Researcher: The target is a bacterial glyoxalase/fosfomycin resistance/dioxygenase domain-containing protein, with this sequence: MNTEPNIKQAVPFFMIADMISSLAFYIDQVGFELKMKWVPAGRIEWCWLQFGHASIMLQEHMKTGEYTEHKKGLGVCVCFMCNDAVALYHTFRSKGLAVNEPVVENGLWVIKLTDPDGYNLLFESETDVSEETKYSDWIAAGK

The starting minibinder is: MMTKRELLQWALDEGLTFNQIFDLFYDRIEEEIRELDEEYGLSDDEQAELLSDAMAAVLPTIAFAYREAHGGDDFDYNDDDDR

The predicted pose of the binder on its target:
Amino acid sequence: MNTEPNIKQAVPFFMIADMISSLAFYIDQVGFELKMKWVPAGRIEWCWLQFGHASIMLQEHMKTGEYTEHKKGLGVCVCFMCNDAVALYHTFRSKGLAVNEPVVENGLWVIKLTDPDGYNLLFESETDVSEETKYSDWIAAGK
Amino acid sequence: MMTKRELLQWALDEGLTFNQIFDLFYDRIEEEIRELDEEYGLSDDEQAELLSDAMAAVLPTIAFAYREAHGGDDFDYNDDDDR
């Protein structure tokens, strides 16, 4: 009898409006790597991105206008559990993302990003720093 | 007629690139949509939406299977697949 879990992996699959904008965000600013792409007419229409153990897929709609006008990702947030979210914060800032400083929530440093289509992303790492501490206050205290 | 699983396994066994495999499925789906157009009279927008939705249904399966077949430590991005 095979005892491995039947579900092997979850991979968020985002329908997006503009692949160029999304790749600039996910690859150039966040740091995902392009692992696979589908290019049926000289443009990337679908791709598989990976950052460490996390993967996402993106697909640009074949139709223009209609899908680009709708808000996406309402009521959903993808949480990336990290070894060091503070290090990611510094990377995001150095790459030009307008990102708020980490704040401790529920025992985690928490960074929130919203992608070009409105999909919400959290990057979180464990900490023993007290709740609601802002990163800037923590640094000022000599931590 | 080959099932999608049989087509995928055949394509992997033949050593096709993931773009070649994606294009095989794209061609099959495009033909199915052409048959629907002949029966129901679909607009260009309707055909594009059906194609996009149908590809969204199969692309993850193909990508996952390809990655598993080539995915020891990682799989390489191949610029030749950009043709």
């Amino acid at each position: 009898m095979n005892t491995e879990p039947n579900i092997k992996q979850a991979v968020p699959f985002f329908m997006i409006a503009d692949m160029i904008s999304s790749l600039a965000f996910y690859i150039d600013q966040v740091g995902f790597e392009l692992k696979m792409k589908w290019v049926p007419a000289g443009r990337i229409e679908w791709c598989w991105l990976q950052f460490g153990h996390a993967s996402i897929m993106l697909q640009e709609h074949m139709k223009t206008g209609e899908y680009t006008e709708h808000k996406k990702g309402l009521g959903v947030c993808v949480c990336f559990m990290c070894n060091d979210a503070v290090a990611l914060y510094h990377t995001f800032r150095s790459k030009g993302l307008a990102v708020n400083e980490p704040v401790v929530e529920n025992g985690l440093w928490v960074i929130k990003l919203t992608d070009p289509d409105g999909y919400n992303l959290l990057f979180e790492s464990e900490t023993d720093v007290s709740e609601e501490t802002k990163y800037s206050d923590w640094i000022a205290a000599g931590k | 007629m080959m099932t999608k699983r049989e087509l995928l396994q055949w394509a992997l066994d033949e050593g096709l690139t993931f773009n070649q495999i994606f294009d095989l499925f794209y061609d099959r789906i495009e033909e199915e949509i052409r048959e629907l157009d002949e029966e129901y009279g679909l607009s260009d927008d309707e055909q594009a939406e059906l194609l996009s939705d149908a590809m969204a249904a199969v692309l993850p399966t193909i990508a996952f299977a390809y990655r598993e077949a080539h995915g020891g430590d990682d799989f390489d991005y191949n610029d030749d697949d950009d043709r």

Modeller: All structures here are computed, and every verdict on binding comes from assessing those modelled interfaces, not from measurement.

Researcher: What happens when the binder's Ser52 goes to Asp and Asp76 to Asn?

Modeller: The pair is predicted to strengthen binding and becomes the current lead. In helix 3, Ser52 hydrogen-bonds to the target's Gln59. Asp52 keeps a backbone bond there, adds bonds to His61 and the Met62 backbone, and touches Met15 and Tyr67. Loop position 76 only grazes target Lys35 either way. The richer polar network probably explains the gain, though neither substitution is tested alone.

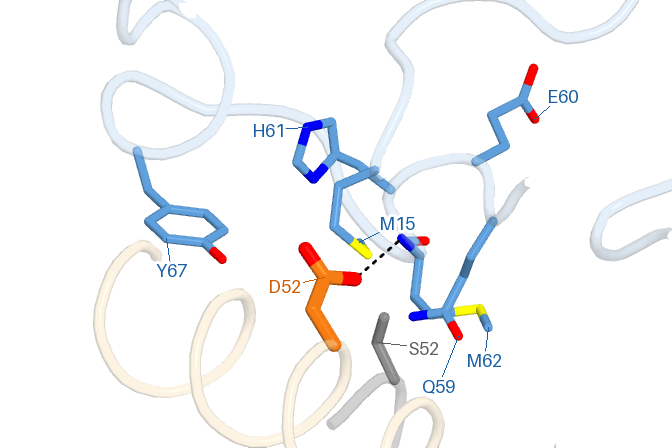
Ser52 to Asp near Met15, Gln59, His61, Met62 and Tyr67, with the old side chain gray, the new one orange and target residues blue. The close-ups each come from a single predicted structure, whose polar contacts are dashed; the text follows the consensus of the predictions, so the two can differ.

Researcher: And Asp52 to Val with Asp82 to Tyr?

Modeller: This is predicted to weaken binding greatly, and no reliable pose emerges. Valine cannot make the side-chain hydrogen bonds that Asp52 offers the target's His61 and Met62. That is a plausible cause, but Asp82, which has no stable contact in the binder's tail, changes too.

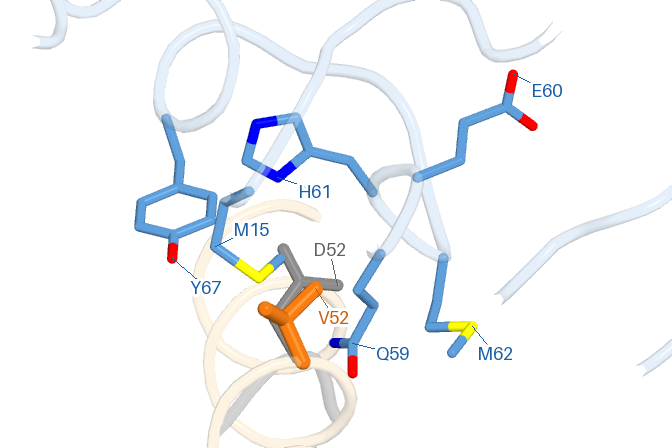
Asp52 to Val, laid onto the earlier pose, near Gln59, His61 and Met62.

Researcher: What about Phe22 to Ile and Leu59 to Lys?

Modeller: The modelled interface deteriorates. In helix 2, Phe22 touches the target's Trp38 and Trp46, while Ile reaches only Trp38. In helix 3, Leu59 rests against Trp46; Lys meets both tryptophans and hydrogen-bonds to target Gln59, but the binder's Asp52 loses its backbone bond to that glutamine. Reduced aromatic coverage or a charge among the rings could be responsible.

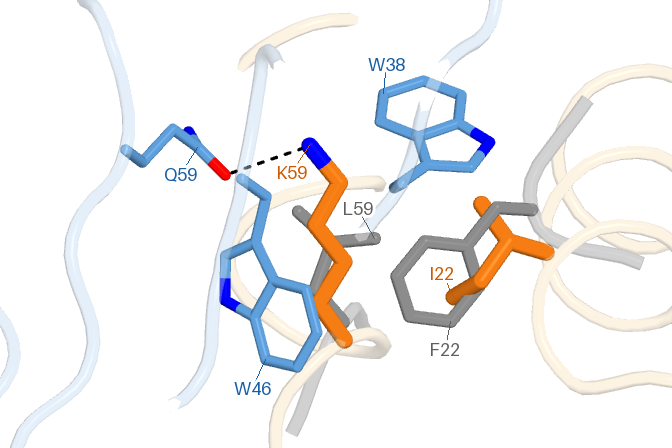
Leu59 to Lys and Phe22 to Ile beside Trp38, Trp46 and Gln59.

Researcher: How does Pro60 to Met fare?

Modeller: It is predicted to be harmful. Pro60, in helix 3, nestles against the target's Phe13 and Met57, and methionine keeps only Met57. The compact proline ring seems to fit against Phe13 in a way a longer chain does not.

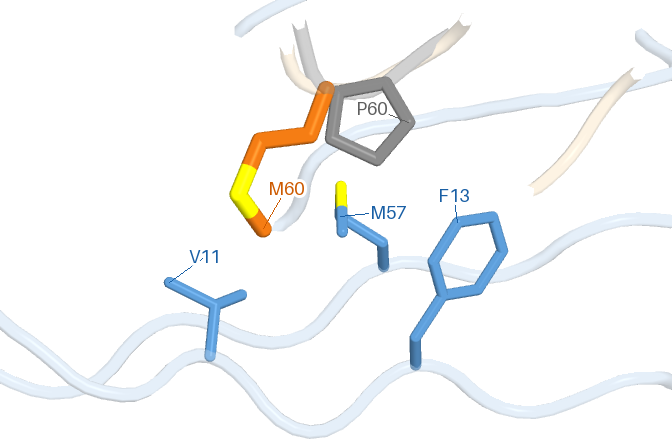
Pro60 to Met near Val11, Phe13 and Met57.

Researcher: Suppose Leu51 goes to Gln and Ala63 to Glu, both in helix 3.

Modeller: The predicted effect is strongly negative, with no trustworthy pose. In the current lead, Leu51 lies against the target's Met62 and Lys63, and Ala63 against Met36 and Trp46. Both substitutions put polar groups into nonpolar contacts. Burying glutamate could be especially costly, but the two effects cannot be separated.

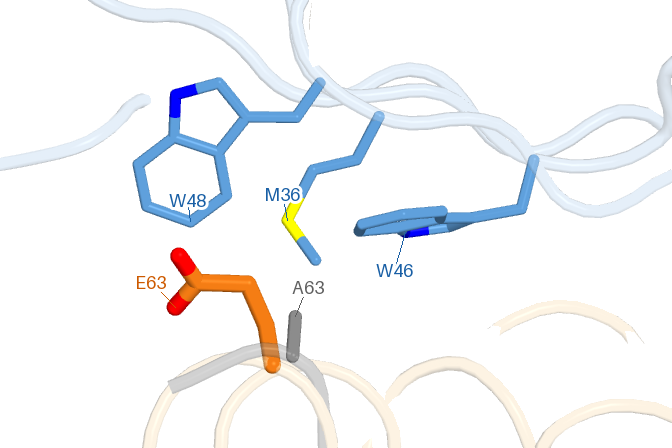
Ala63 to Glu, laid onto the earlier pose, near Met36, Trp46 and Trp48.

Researcher: What does Ala48 to Phe do, together with Asp82 to Tyr?

Modeller: The variant is predicted to diminish binding, and its pose is uncertain. Ala48, in helix 3, touches the target's Lys63, where a large ring may not fit. However, both variants containing Tyr82 lack a dependable pose, so the tail substitution is also suspect.

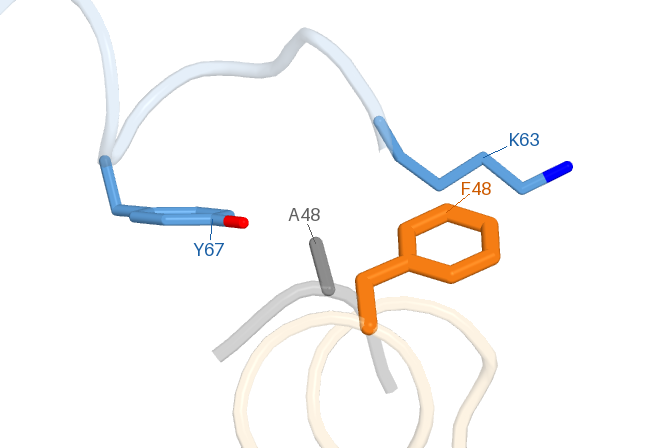
Ala48 to Phe near Lys63 and Tyr67.

Researcher: And Ala56 to Val alone?

Modeller: It is predicted to weaken binding. Ala56, in helix 3, touches the target's Phe13. Valine also reaches Met15, but the binder's Asp52 loses its backbone bond to target Gln59. I infer that the branched side chain keeps the helix from seating as closely.

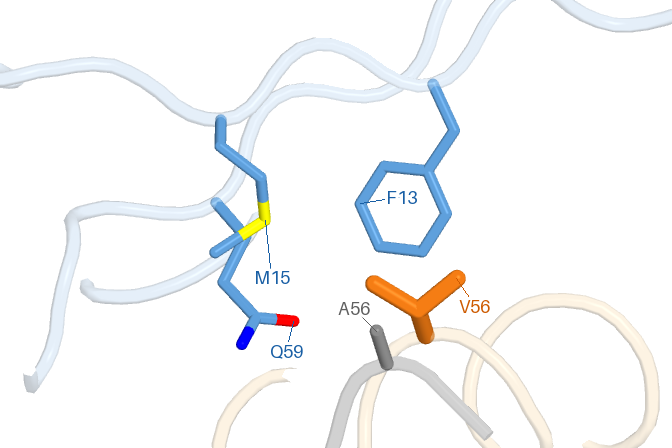
Ala56 to Val near Phe13, Met15 and Gln59.

Researcher: What comes of Phe18 to Leu?

Modeller: The modelled interface improves, making this the current lead. Phe18, in helix 2, touches the target's Met36, Lys37 and Trp46, while leucine keeps only Met36. Elsewhere, binder Leu59 gains contact with Trp38, and binder Arg67 hydrogen-bonds to Gln9. The benefit may come from neighbours settling differently, since the local contacts do not explain it.

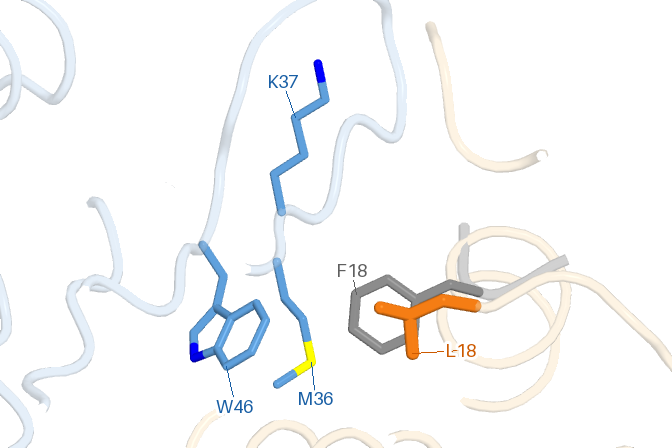
Phe18 to Leu near Met36, Lys37 and Trp46.

Researcher: What about Met55 to Phe with Tyr77 to Trp?

Modeller: This is predicted to be very harmful. Position 55, in helix 3, touches the target's Trp38 either way. In the tail, Tyr77 lies along target Leu34, Lys35 and Lys37, with a backbone-to-backbone hydrogen bond to Lys35. Trp touches Lys35 and Met36 but loses that bond. The binder's Ala56 also loses its backbone bond to Gln59, and Leu59 leaves Trp38. Added bulk at either site may be displacing the binder.

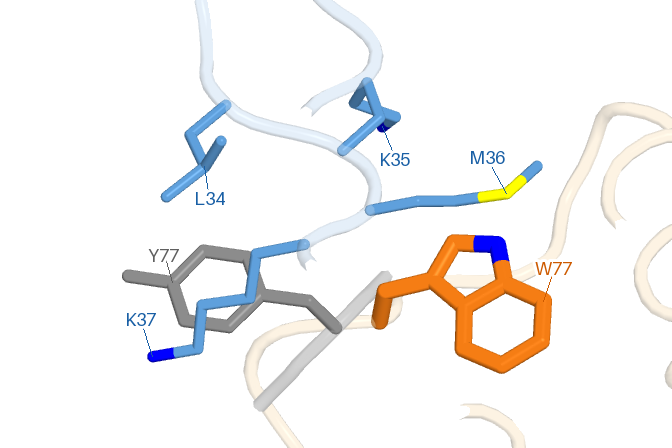
Tyr77 to Trp near Leu34, Lys35, Met36 and Lys37.

Researcher: And Tyr77 to Thr by itself?

Modeller: It is predicted to be harmless, with no clear gain, so the current lead stays. Threonine gives up the tyrosine's packing but preserves the backbone bond to the target's Lys35. This suggests that the ring is dispensable here.

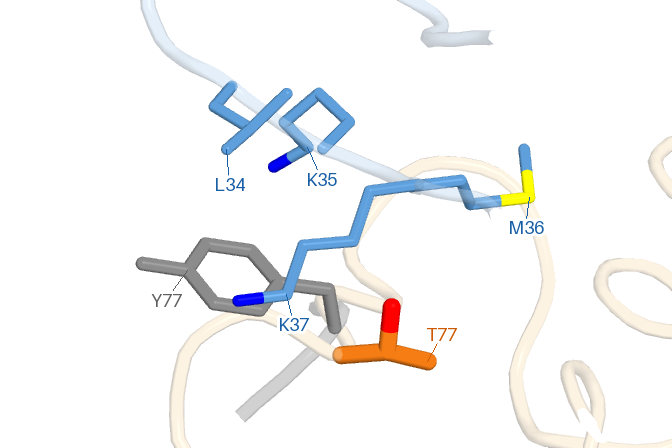
Tyr77 to Thr near Leu34, Lys35, Met36 and Lys37.

Researcher: How do Phe22 to Met and Asn78 to Ala turn out?

Modeller: They are predicted to boost binding, and the variant becomes the current lead. Met22 keeps both of the target's Trp38 and Trp46 in contact, as isoleucine did not. In the tail, Asn78 has no stable contact, Ala78 brushes target Lys35, and binder Arg83 gains a backbone bond to Lys37. Either methionine's flexibility or a better-seated tail could account for this.

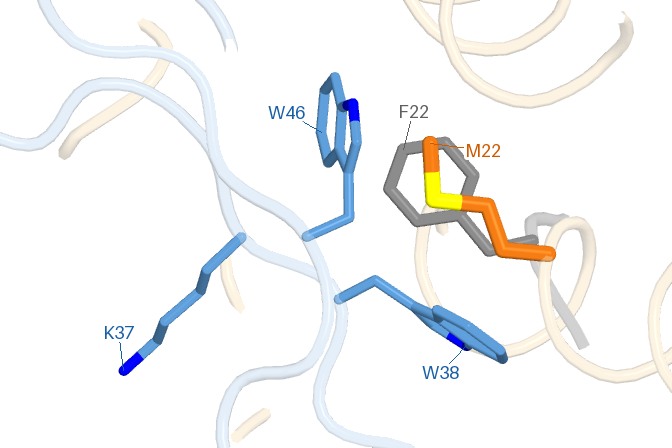
Phe22 to Met near Lys37, Trp38 and Trp46.

Researcher: What of Leu18 to Tyr with Asp81 to Ala?

Modeller: The predicted effect is neutral, and neither is kept. Tyr18 retains the target's Met36 and adds packing and a hydrogen bond at Lys37, while binder Arg83 loses its bond to that lysine, perhaps an even trade. Tail position 81 only skims Lys37 in both forms. So an aromatic ring at 18 is not necessarily a liability.

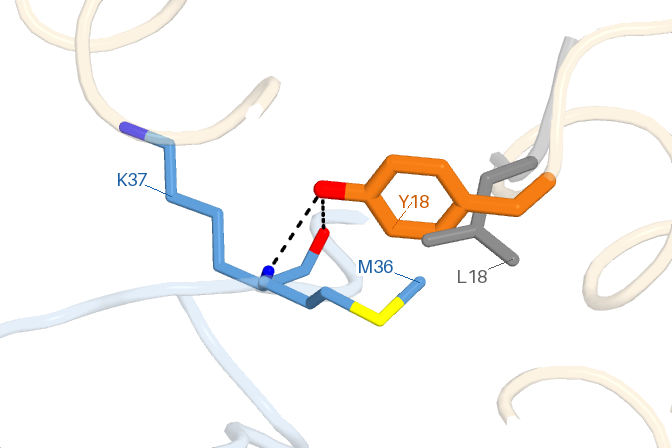
Leu18 to Tyr near Met36 and Lys37.

Researcher: What happens with Asp23 to Val?

Modeller: The modelled interface deteriorates sharply. Asp23, in helix 2, hydrogen-bonds to the target's Trp38. Valine replaces that with nonpolar contact to Trp38 and Pro40. The binder's Asn19 and Arg83 also lose bonds to target Lys37, and Arg83 to Val39, and a new salt bridge from Asp82 to Lys37 does not compensate. Asp23 appears to anchor a wider polar network.

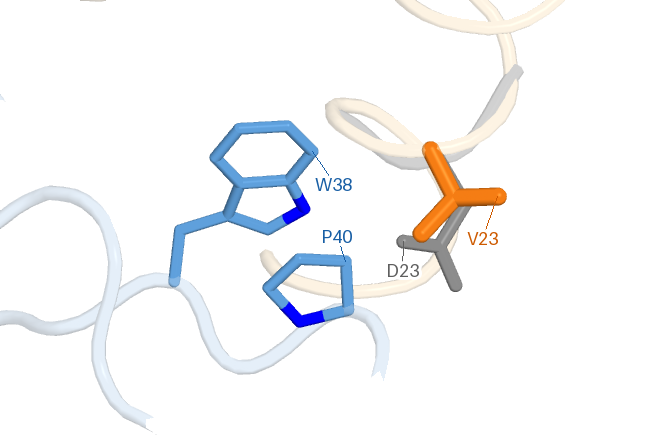
Asp23 to Val beside Trp38 and Pro40.

Researcher: And Pro60 to Tyr with Ala78 to Ser?

Modeller: The pair is predicted to diminish binding. Tyr60 keeps the target's Met57 and reaches Trp48 but loses Phe13, as methionine did. Ser78 makes no lasting contact, and binder Arg83 lets go of target Lys37 and Val39. The repeated loss of Phe13 points toward position 60, though the tail may contribute.

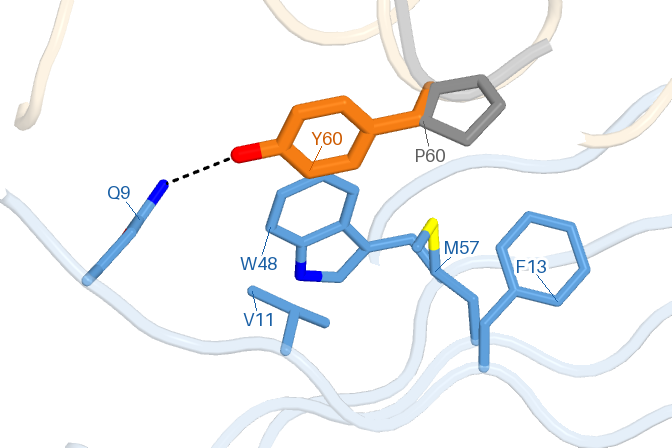
Pro60 to Tyr near Phe13, Trp48 and Met57.

Researcher: What about Leu51 to Met and Asp52 to Asn?

Modeller: The modelled interface holds about level, so the current lead stands. Met51 touches the target's Met62 just as leucine does. Asn52 keeps the bonds involving Gln59 and the Met62 backbone, but drops those to His61 and Tyr67. Position 52 therefore seems to need hydrogen bonding more than negative charge.

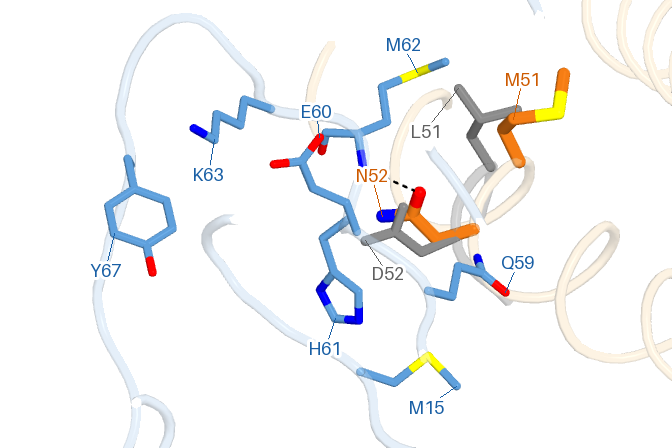
Asp52 to Asn and Leu51 to Met near Gln59, His61, Met62 and Tyr67.

Researcher: How about Leu59 to Pro with Tyr77 to Phe?

Modeller: The predicted effect is negative. Pro59 keeps the target's Trp46 but loses Trp38. Along the same helix, Asp52 loses target Met15 and Gln59, and Ala56 loses Phe13. Phe77 still touches Met36 and makes a backbone bond to Lys35. Since position 77 tolerates threonine, a proline distorting helix 3 is the likelier cause.

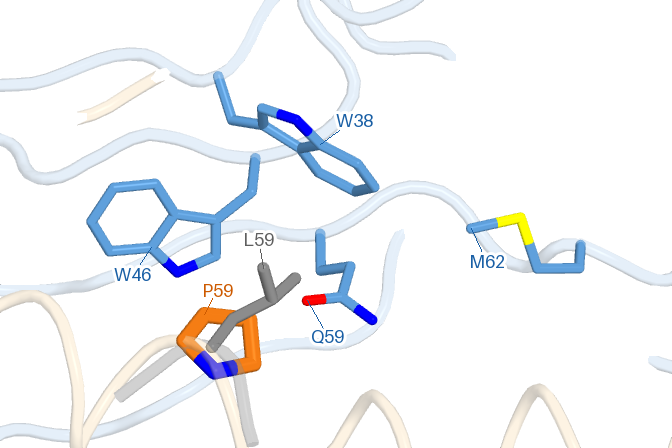
Leu59 to Pro near Trp38, Trp46, Gln59 and Met62.

Researcher: And Glu30 to Lys with Asp44 to Glu?

Modeller: Predicted binding is essentially unchanged, and neither is carried forward. These positions, in helices 2 and 3, make no stable target contact before or after, which probably explains why even a charge reversal goes unnoticed.

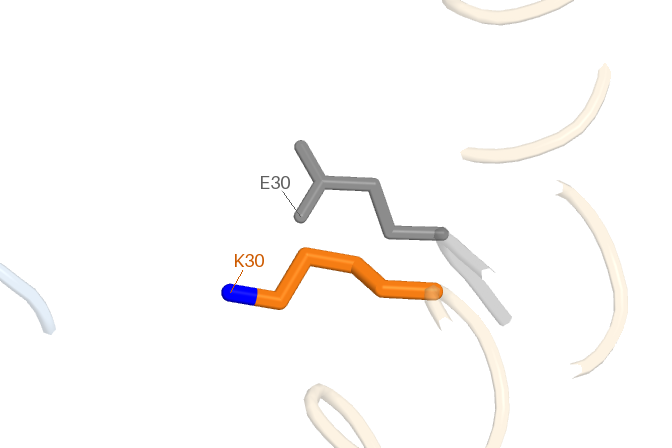
Glu30 to Lys, with no target residue close enough to be drawn.

Researcher: What do Glu49 to Arg and Phe75 to His do?

Modeller: They are predicted to be helpful, and this variant becomes the current lead. Position 49, in helix 3, touches the target's Tyr67 with either side chain. In the tail, Phe75 has no stable contact and His75 only grazes Lys35. However, binder Asn76 gains a hydrogen bond to the target's Leu34 backbone, and Ala78 settles against Met36 and Lys37. Better tail seating may be the reason, but neither substitution can be credited alone.

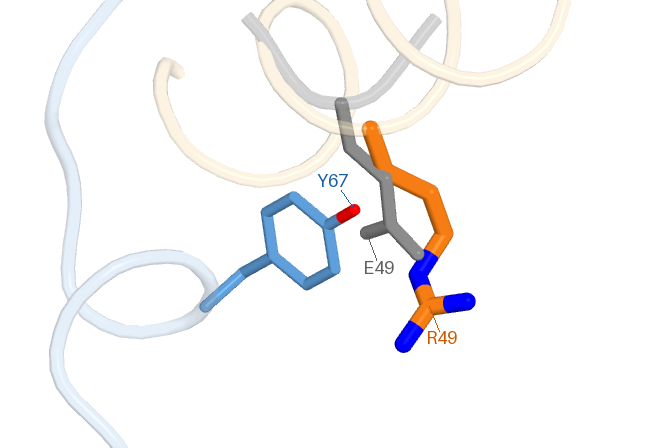
Glu49 to Arg beside Tyr67.

Researcher: Which design is best overall?

Modeller: That last variant, which is predicted to bind far more strongly than the start and has a confidently modelled interface. It carries Leu18, Met22, Arg49, Asp52, His75, Asn76 and Ala78, and reads: MMTKRELLQWALDEGLTLNQIMDLFYDRIEEEIRELDEEYGLSDDEQARLLDDAMAAVLPTIAFAYREAHGGDDHNYADDDDR

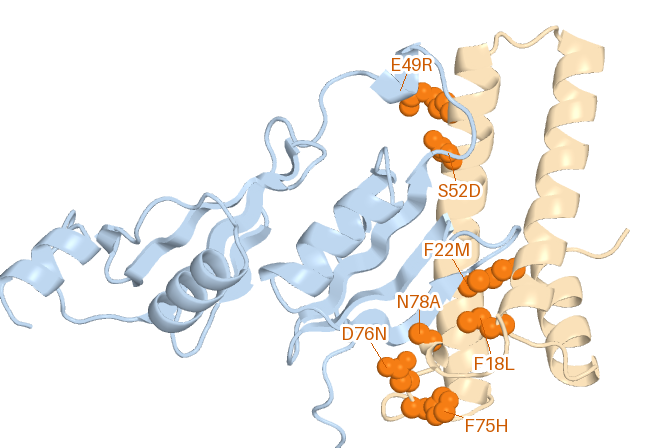
The final complex, with the target pale blue, the binder pale orange and side chains that differ from the start as orange spheres.

Researcher: What does this target want from a binder?

Modeller: The predictions favor nonpolar side chains over the target's Met36, Trp38 and Trp46: leucine at binder positions 18 and 59, methionine at 22 and 55, and alanine at 63. Against target Phe13 they favor compact residues, Ala56 and Pro60, and beside Met62, leucine or methionine at 51.

Around that core they favor hydrogen bonds. Binder Asp23 holds Trp38, Asn19 meets the backbone of Lys37 and Val39, and Asp or Asn at 52 engages Gln59 and Met62. Tail residues 76 to 78 lie along the target's Leu34 to Lys37 strand, relying partly on backbone bonds.

The predictions argue against valine at 23 and extra bulk at 56 or 60. Less certainly, because these came in pairs, they disfavor valine at 52, charge at 59 or 63, proline at 59, large rings at 48, 55 or 82, and tryptophan at 77. Extra contact is of little use when it costs the hydrogen bonds that appear to hold the binder in place.